Reshaping a nanobody against a P-II family nitrogen regulator

The surface this nanobody covers is built from two helices, the loops that adjoin them and the end of a strand. It mixes small and nonpolar side chains with exposed backbone and several acidic groups. The target is a P-II family nitrogen regulator from Aeriscardovia sp., and the sequence used may be one domain of it. Every structure and every effect on binding here comes from computational prediction, not from measurement.

Target sequence: MMMVEAIVRVEKLEEVKKCMAGLGINGFTISSCFGYGEEEGPREEYRGRRYDSDLIERMKVEVVCGSVEEATAISSSLSDALSTGRPGDGMVFSFPLSSYSKIRK

Starting nanobody: QVQLVESGGGLVQAGGSLRLSCTASGRTSGLNAIAWFRQAPGKEREFLATVSLRGGATYYMDSVKGRFTISRDKGKNTVYLQMDSLKPEDTAVYYCTAFSRDPDLESYWGQGTQVTVSS

A model of the two together, with the target as the first chain:
Amino acid sequence: MMMVEAIVRVEKLEEVKKCMAGLGINGFTISSCFGYGEEEGPREEYRGRRYDSDLIERMKVEVVCGSVEEATAISSSLSDALSTGRPGDGMVFSFPLSSYSKIRK
Amino acid sequence: QVQLVESGGGLVQAGGSLRLSCTASGRTSGLNAIAWFRQAPGKEREFLATVSLRGGATYYMDSVKGRFTISRDKGKNTVYLQMDSLKPEDTAVYYCTAFSRDPDLESYWGQGTQVTVSS
């Protein structure tokens, strides 16, 4: 079992849904998060003062899948569909799970 | 167990077309999707396209979008890859595989089918 985790722009949810539909994935988890790093948000001015946004809201997408091949397909699809070529496109990760179980009895 | 067999490869001139087949056998009821990959000599295996077995939705990588089309044969466990406007860069061994969340199901890579596109 593999985990695929993506940190992407919050406005890209519909594109994520399209990728998952094509892959036959019915369930994935979305959470809000904030990123800090080289891809800082735009600086804003208000009444002559500059404001730095040190944290940028992102969407974290998490999907458990059955194989490295499926993880590759998910990662490739998300990278392809969500890329704009500009800073802030995000990151996608995949890693093996040591265990996986459903909580529902 | 799930077994997948690819067929339909061959030699074709640039600009030509081929249709590949992927036939699944065994415990196919737990499959979510069928996907196509390819591997050129000396390169890593590359994901190309997928079709959901639940709703029929498809996804294509930009490198093949508009040229490659996946279709399914209802009533058979067969998925086709129609490849049009072929380029020499499409030369590779083409593989299909299946995705499943059932831990008791395994999918194997077959021998693949060779596609060679001459200029």
């Amino acid at each position: 079992m593999m985990m695929v985790e993506a940190i992407v722009r919050v406005e890209k949810l519909e594109e994520v849904k399209k990728c998952m539909a094509g892959l036959g994935i019915n369930g994935f988890t979305i959470s809000s998060c904030f990123g800090y790093g080289e891809e800082e948000g735009p600086r804003e001015e208000y009444r002559g003062r500059r404001y730095d946004s040190d944290l940028i809201e992102r969407m974290k997408v998490e999907v458990v899948c059955g194989s490295v091949e499926e993880a590759t397909a998910i990662s490739s699809s998300l990278s392809d569909a969500l890329s704009t070529g500009r800073p802030g496109d995000g990151m996608v990760f995949s890693f093996p799970l040591s265990s996986y179980s459903k909580i529902r009895k | 167990q799930v077994q997948l067999v690819e067929s339909g490869g061959g030699l074709v001139q640039a600009g030509g077309s081929l249709r590949l087949s992927c036939t699944a056998s065994g415990r196919t009821s737990g499959l979510n999707a069928i996907a196509w990959f390819r591997q050129a000599p000396g390169k890593e295996r590359e994901f190309l396209a997928t079709v959901s077995l639940r709703g029929g939705a498809t996804y294509y990588m930009d490198s093949v979008k508009g040229r490659f089309t996946i279709s399914r044969d209802k009533g058979k466990n067969t998925v086709y890859l129609q490849m049009d406007s072929l380029k020499p860069e499409d030369t590779a061994v083409y593989y299909c595989t299946a995705f499943s969340r059932d831990p008791d199901l395994e999918s194997y890579w077959g021998q693949g089918t060779q596609v060679t596109v001459s200029s």

Residues are numbered sequentially along each chain, not by an antibody numbering scheme. At the start, the binder's CDR1 and CDR2 meet the target's helix end at Ala21 to Gly24, its framework lies along the helix carrying Glu69 to Asp80, and its CDR3 reaches toward Val64 and Glu70. Each variant is made from the incumbent, the best design so far, and compared with it.

With Ser52Gln/Tyr59Phe/Phe99Gln, predicted binding comes out far weaker than for the starting design. In CDR2, Ser52 makes a backbone hydrogen bond with the target's Gly22, while Tyr59 lies against Cys19, Ser77 and Ala81 and hydrogen bonds to Asp80 and the backbone of Ser77 and Ala81. In CDR3, Phe99 covers the target's Leu23, Glu69, Glu70 and Ala73. The variant cannot be placed reliably on the target. Losing the tyrosine hydroxyl, losing the ring at 99 or lengthening residue 52 could each be responsible. The starting design stays.

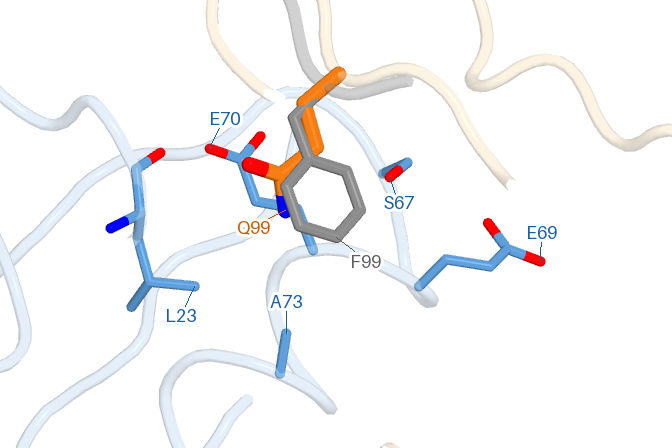
Phe99Gln, laid onto the earlier design's pose near target Leu23, Glu69, Glu70 and Ala73, with the old side chain gray, the new one orange and target residues blue. Throughout, dashed lines are the polar contacts of just the one model drawn; the text counts only contacts that most of the models share.

Thr50Ile/Tyr59Gly/Arg101His is worth a look, because it is predicted to impair binding. In CDR2, Ile50 keeps threonine's contact with the target's Leu23 but not Gly22, and Gly59 offers nothing in place of the tyrosine. In CDR3, His101 still bonds to the target's Val64 backbone, but leaves Cys65 and trades arginine's salt bridge with Glu70 for a hydrogen bond. The binder's Ser52 also loses its backbone bond, so several losses may add up. The variant is dropped.

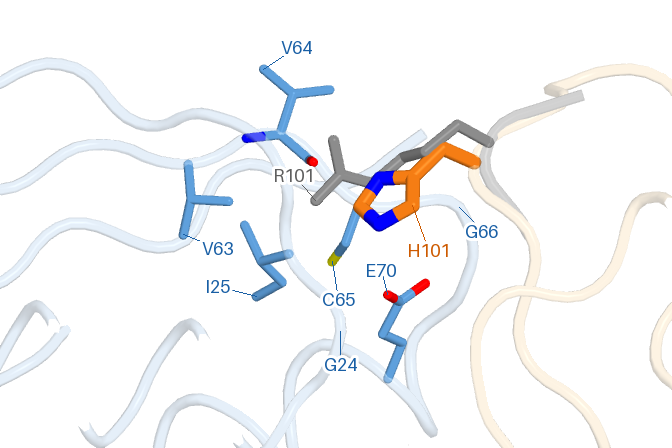
Arg101His beside target Val64, Cys65 and Glu70.

If you make Ser107Thr in this binder, predicted binding goes up. Neither residue at this CDR3 position touches the target consistently, so the contacts do not explain the gain. Threonine's branched side chain may help steady the loop. This variant becomes the incumbent.

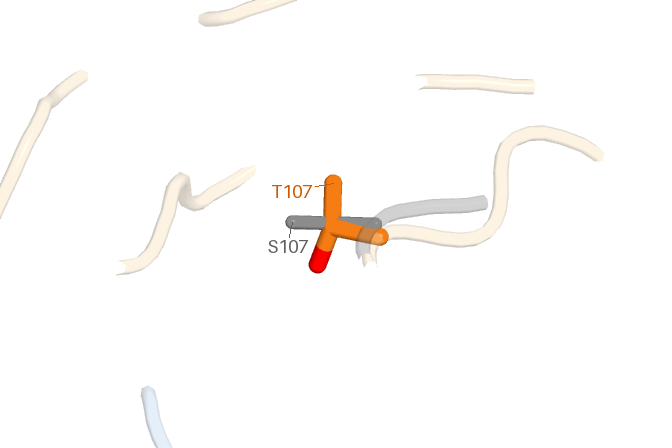
Ser107Thr, with no target residue close enough to be drawn.

With Asn32Leu/Val51Pro/Tyr59Ile, computed binding is far weaker than for the incumbent. Asn32 in CDR1 hydrogen bonds to the target's Leu23 backbone, which a leucine side chain cannot do. Val51 only grazes the target's Gly22, but proline could distort the strand leading into CDR2, and isoleucine at 59 has neither ring nor hydroxyl. No trustworthy complex emerges to separate these possibilities, and the incumbent stands.

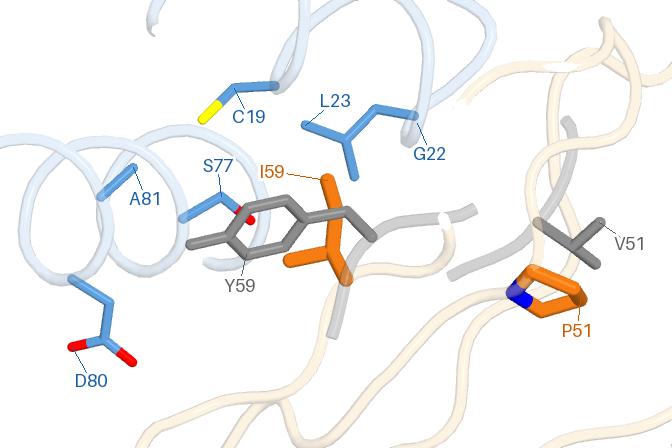
Tyr59Ile and Val51Pro near target Cys19, Gly22, Ser77, Asp80 and Ala81.

Consider Phe99Tyr/Leu105Tyr, which improves predicted binding. Both positions are in CDR3. Leu105 had no lasting contact, whereas Tyr105 spreads over the target's Met1, Val64, Cys65, Gly66 and Tyr100, and nearby Thr107 gains a hydrogen bond to the target's Ser67. Tyr99 keeps only Glu70 of phenylalanine's partners, and the binder's Asn32 and Trp109 lose hydrogen bonds. The broad ring at 105 is the likelier source of the gain, though it is not tested alone. Both replacements are carried forward.

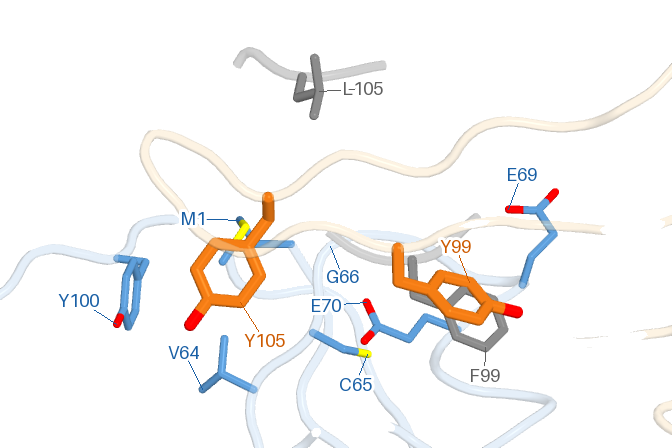
Phe99Tyr and Leu105Tyr with target Met1, Val64, Cys65, Gly66, Glu70 and Tyr100.

If you make Ser52Trp, expected binding drops steeply. Serine holds its backbone against the target's Gly22, and with tryptophan the complex no longer takes a dependable shape. This single replacement suggests that a large, rigid ring cannot fit where the two backbones approach so closely. Serine stays.

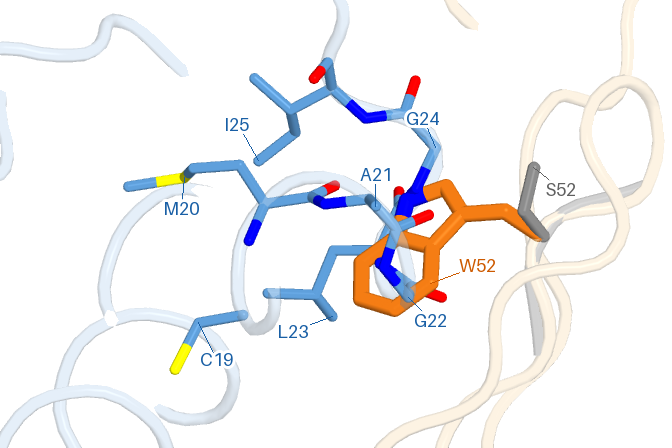
Ser52Trp, laid onto the earlier design's pose, beside target Ala21, Gly22, Leu23 and Gly24.

With Asn32Ser/Thr58Val/Tyr59Gln, modelled binding comes out weaker than for the incumbent. The shorter Ser32 only brushes the target's Gly24, to whose backbone asparagine was bonded. Val58 in CDR2, like threonine, hardly reaches Gly22. Gln59 retains contact with the target's Cys19 but none of tyrosine's hydrogen bonds, so being polar does not seem enough here. A new salt bridge from the binder's Asp102 to the target's Lys102 does not make up the difference, and the variant is set aside.

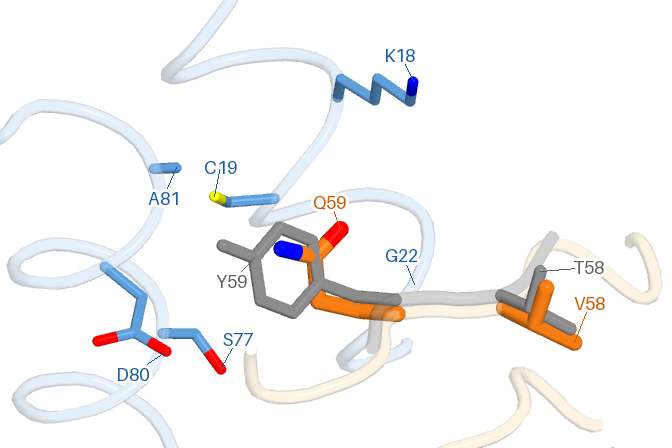
Tyr59Gln and Thr58Val near target Cys19, Gly22, Ser77, Asp80 and Ala81.

Take Ser52Asn/Tyr99Phe/Pro103Glu, which is predicted to strengthen binding. Asn52 keeps the backbone bond with the target's Gly22, adds a hydrogen bond to the Ala21 backbone and nestles against Gly22 and Gly24. A compact amide suits a helix end, where backbone groups lack partners. The restored Phe99 touches the target's Glu69 again as well as Glu70, while CDR3 position 103 stays clear of the target as either residue. The credit cannot be divided, and all three replacements enter the incumbent.

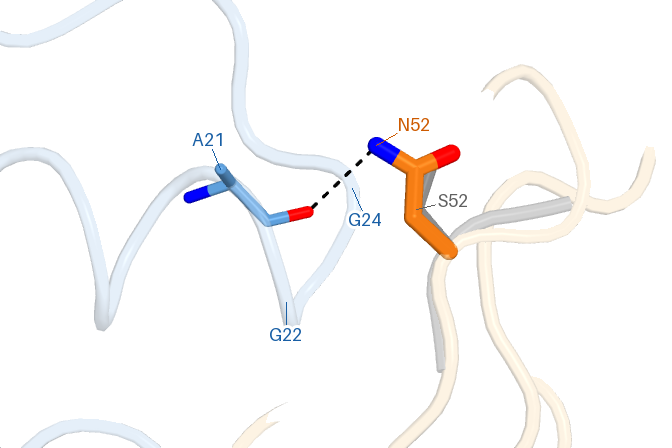
Ser52Asn with target Ala21, Gly22 and Gly24.

If you make Ala57Gly/Phe99His/Tyr105Ser, predicted binding falls sharply. Glycine removes the CDR2 methyl group that rests on the target's Ala21, histidine puts a more polar ring by Glu69 and Glu70, and serine is too small to span the patch from Met1 to Tyr100. Lost nonpolar surface is a plausible cause, but the variant's placement is too uncertain to check. It goes no further.

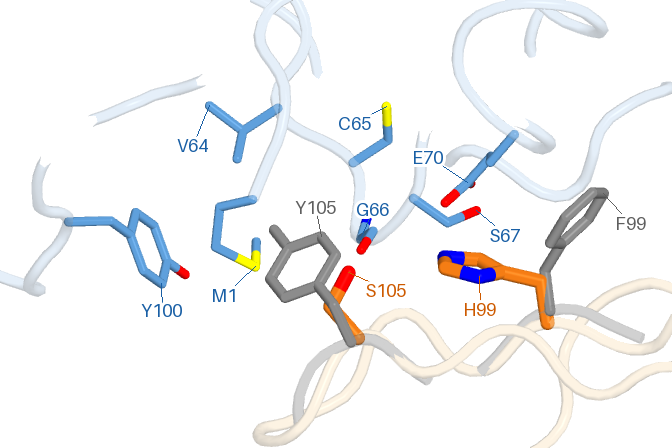
Tyr105Ser and Phe99His near target Met1, Val64, Cys65, Glu70 and Tyr100.

With Gly55Thr, predicted binding is about equal to the incumbent's. This CDR2 position makes no regular contact before or after, which probably explains why an added side chain matters so little. Glycine is retained.

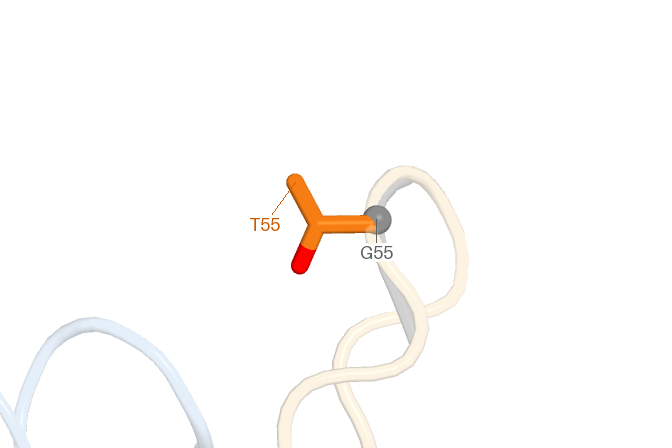
Gly55Thr, with no target residue near enough to be drawn.

Asn52Gly/Thr58Ile is worth a look, because it leaves computed binding about where it was. Gly52 gives up asparagine's side-chain contacts but preserves the backbone bond with the target's Gly22, and the binder's Val51 adds a backbone bond to the same residue. Ile58 remains at the fringe of Gly22. Backbone pairing may therefore matter more here than the asparagine amide. The incumbent is unchanged.

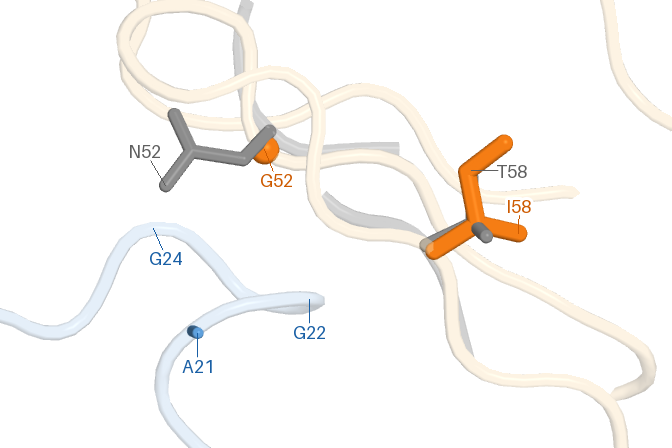
Asn52Gly and Thr58Ile near target Ala21, Gly22 and Gly24.

If you make Ile34Val/Arg101Tyr/Tyr105Pro, modelled binding goes down a long way. Position 34 in CDR1 stays off the target in both forms. Tyr101 touches the target's Gly24, Ile25 and Glu70 and hydrogen bonds to Glu70, but loses arginine's salt bridge and its bond to the Val64 backbone. Pro105 reaches only Met1 and Cys65 of the patch that tyrosine covered. The missing charge and shrunken footprint are the likely costs, and nothing is kept.

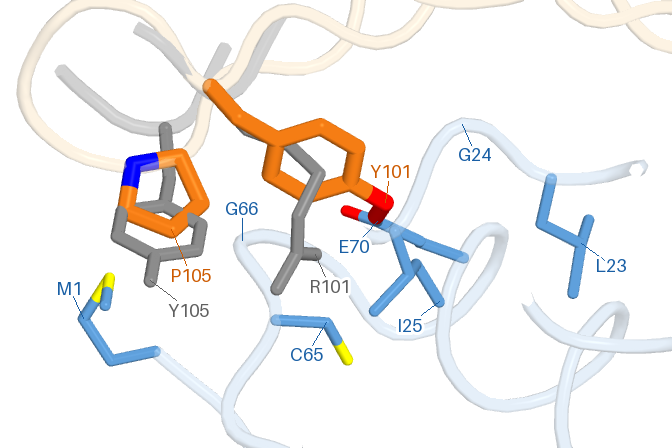
Arg101Tyr and Tyr105Pro with target Met1, Gly24, Ile25, Cys65 and Glu70.

With Asp102Gly, expected binding roughly matches the incumbent's. This CDR3 aspartate only skims the target's Lys102. Glycine bonds to that lysine through its backbone, while the binder's Trp109 loses contact with Glu69. The negative charge seems to contribute little, but with no gain the aspartate stays.

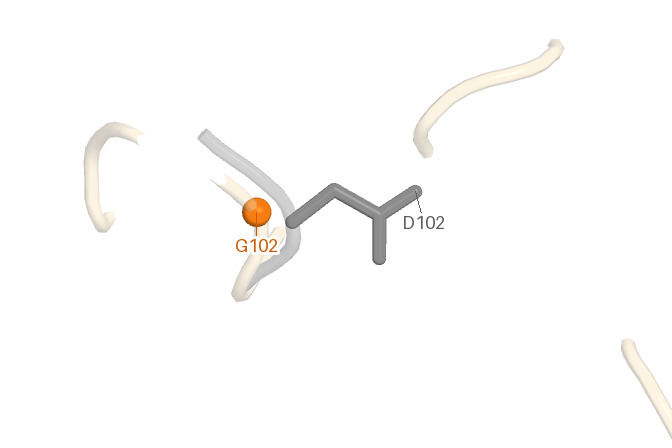
Asp102Gly, with no target residue within drawing distance.

Consider Ala33Val, which greatly impairs predicted binding. Both side chains at this CDR1 position touch the target's Leu23. With valine, however, the binder's Asn32, Phe47 and Thr50 lose contacts with Gly24, Leu23 and Gly22 respectively, although Arg101 gains hydrogen bonds to the Leu23 and Gly24 backbone. The extra bulk probably disturbs a snug fit around the helix end. Alanine is kept.

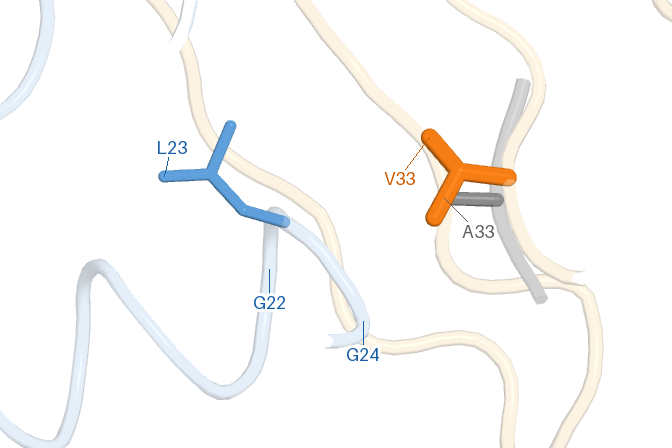
Ala33Val against target Gly22, Leu23 and Gly24.

If you make Ala57His/Thr58His, predicted binding stays about level. His57 rests on the target's Ala21 as alanine did, and His58 is as marginal to Gly22 as threonine was. These CDR2 positions appear to have room for larger side chains without profiting from them, so the incumbent remains.

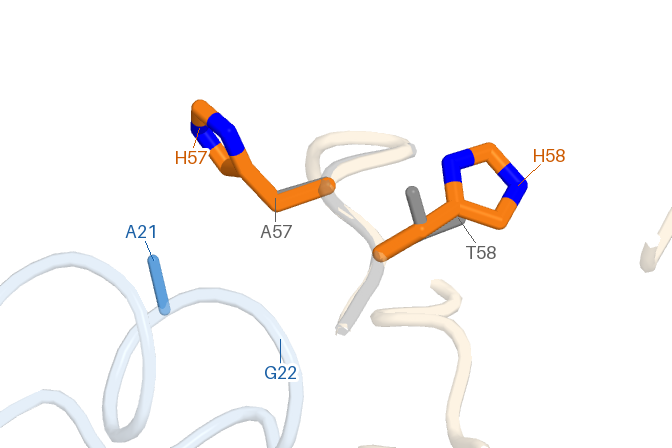
Ala57His and Thr58His beside target Ala21 and Gly22.

With Tyr59Ala/Arg101Leu, computed binding comes out far weaker than for the incumbent. Alanine cannot reproduce tyrosine's bonds to the target's Ser77, Asp80 and Ala81, and leucine cannot pair with Glu70 or donate a side-chain bond to the Val64 backbone. No credible bound arrangement is found, plausibly because two polar anchors vanish together. The variant is discarded.

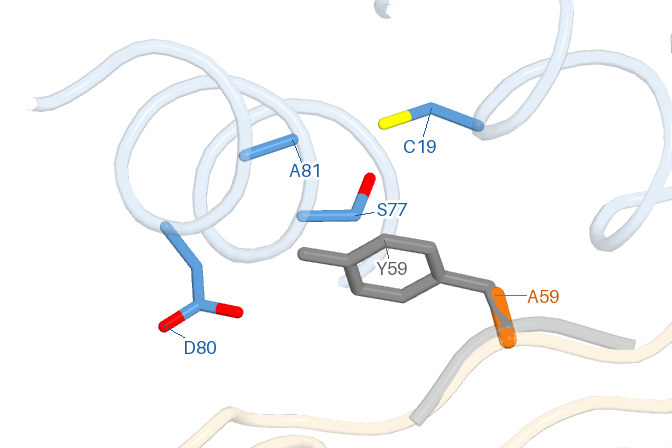
Tyr59Ala, laid onto the earlier design's pose, near target Cys19, Ser77, Asp80 and Ala81.

The best design overall carries Ser52Asn/Pro103Glu/Leu105Tyr/Ser107Thr, with position 99 back at phenylalanine. Its interface is modelled with confidence, and its predicted binding is far stronger than at the start.

Final nanobody: QVQLVESGGGLVQAGGSLRLSCTASGRTSGLNAIAWFRQAPGKEREFLATVNLRGGATYYMDSVKGRFTISRDKGKNTVYLQMDSLKPEDTAVYYCTAFSRDEDYETYWGQGTQVTVSS

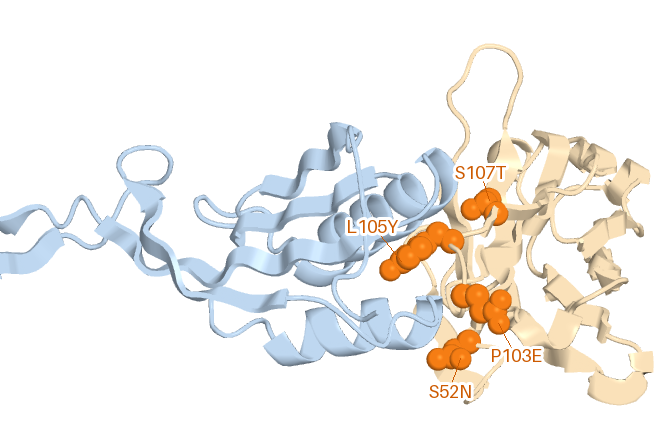
The whole final complex, with the target pale blue, the binder pale orange and the side chains that differ from the start as orange spheres.

For this target, the predictions favor a close fit around its Ala21 to Gly24 segment: alanine at binder position 33, and a compact residue such as asparagine or glycine at 52 that preserves backbone pairing with Gly22. Valine at 33 and tryptophan at 52 are each enough to cause a large predicted loss.

They also favor tyrosine at 59 for bonding to the target's Ser77, Asp80 and Ala81, arginine at 101 for Glu70 and the Val64 backbone, and tyrosine at 105 to cover the patch around Met1, Cys65 and Tyr100. Every variant that gives up one of these fares worse, though always with other replacements present. Phenylalanine or tyrosine suits 99, and threonine is preferred to serine at 107, where it comes to bond with the target's Ser67. The framework's Phe37, Phe47, Met61, Asp62 and Trp109 line the target's helix but are never varied. Positions 55, 57, 58 and 102 accept some changes without predicted benefit. What to avoid is crowding the helix end, or stripping out the rings and the charge that appear to anchor the binder around it.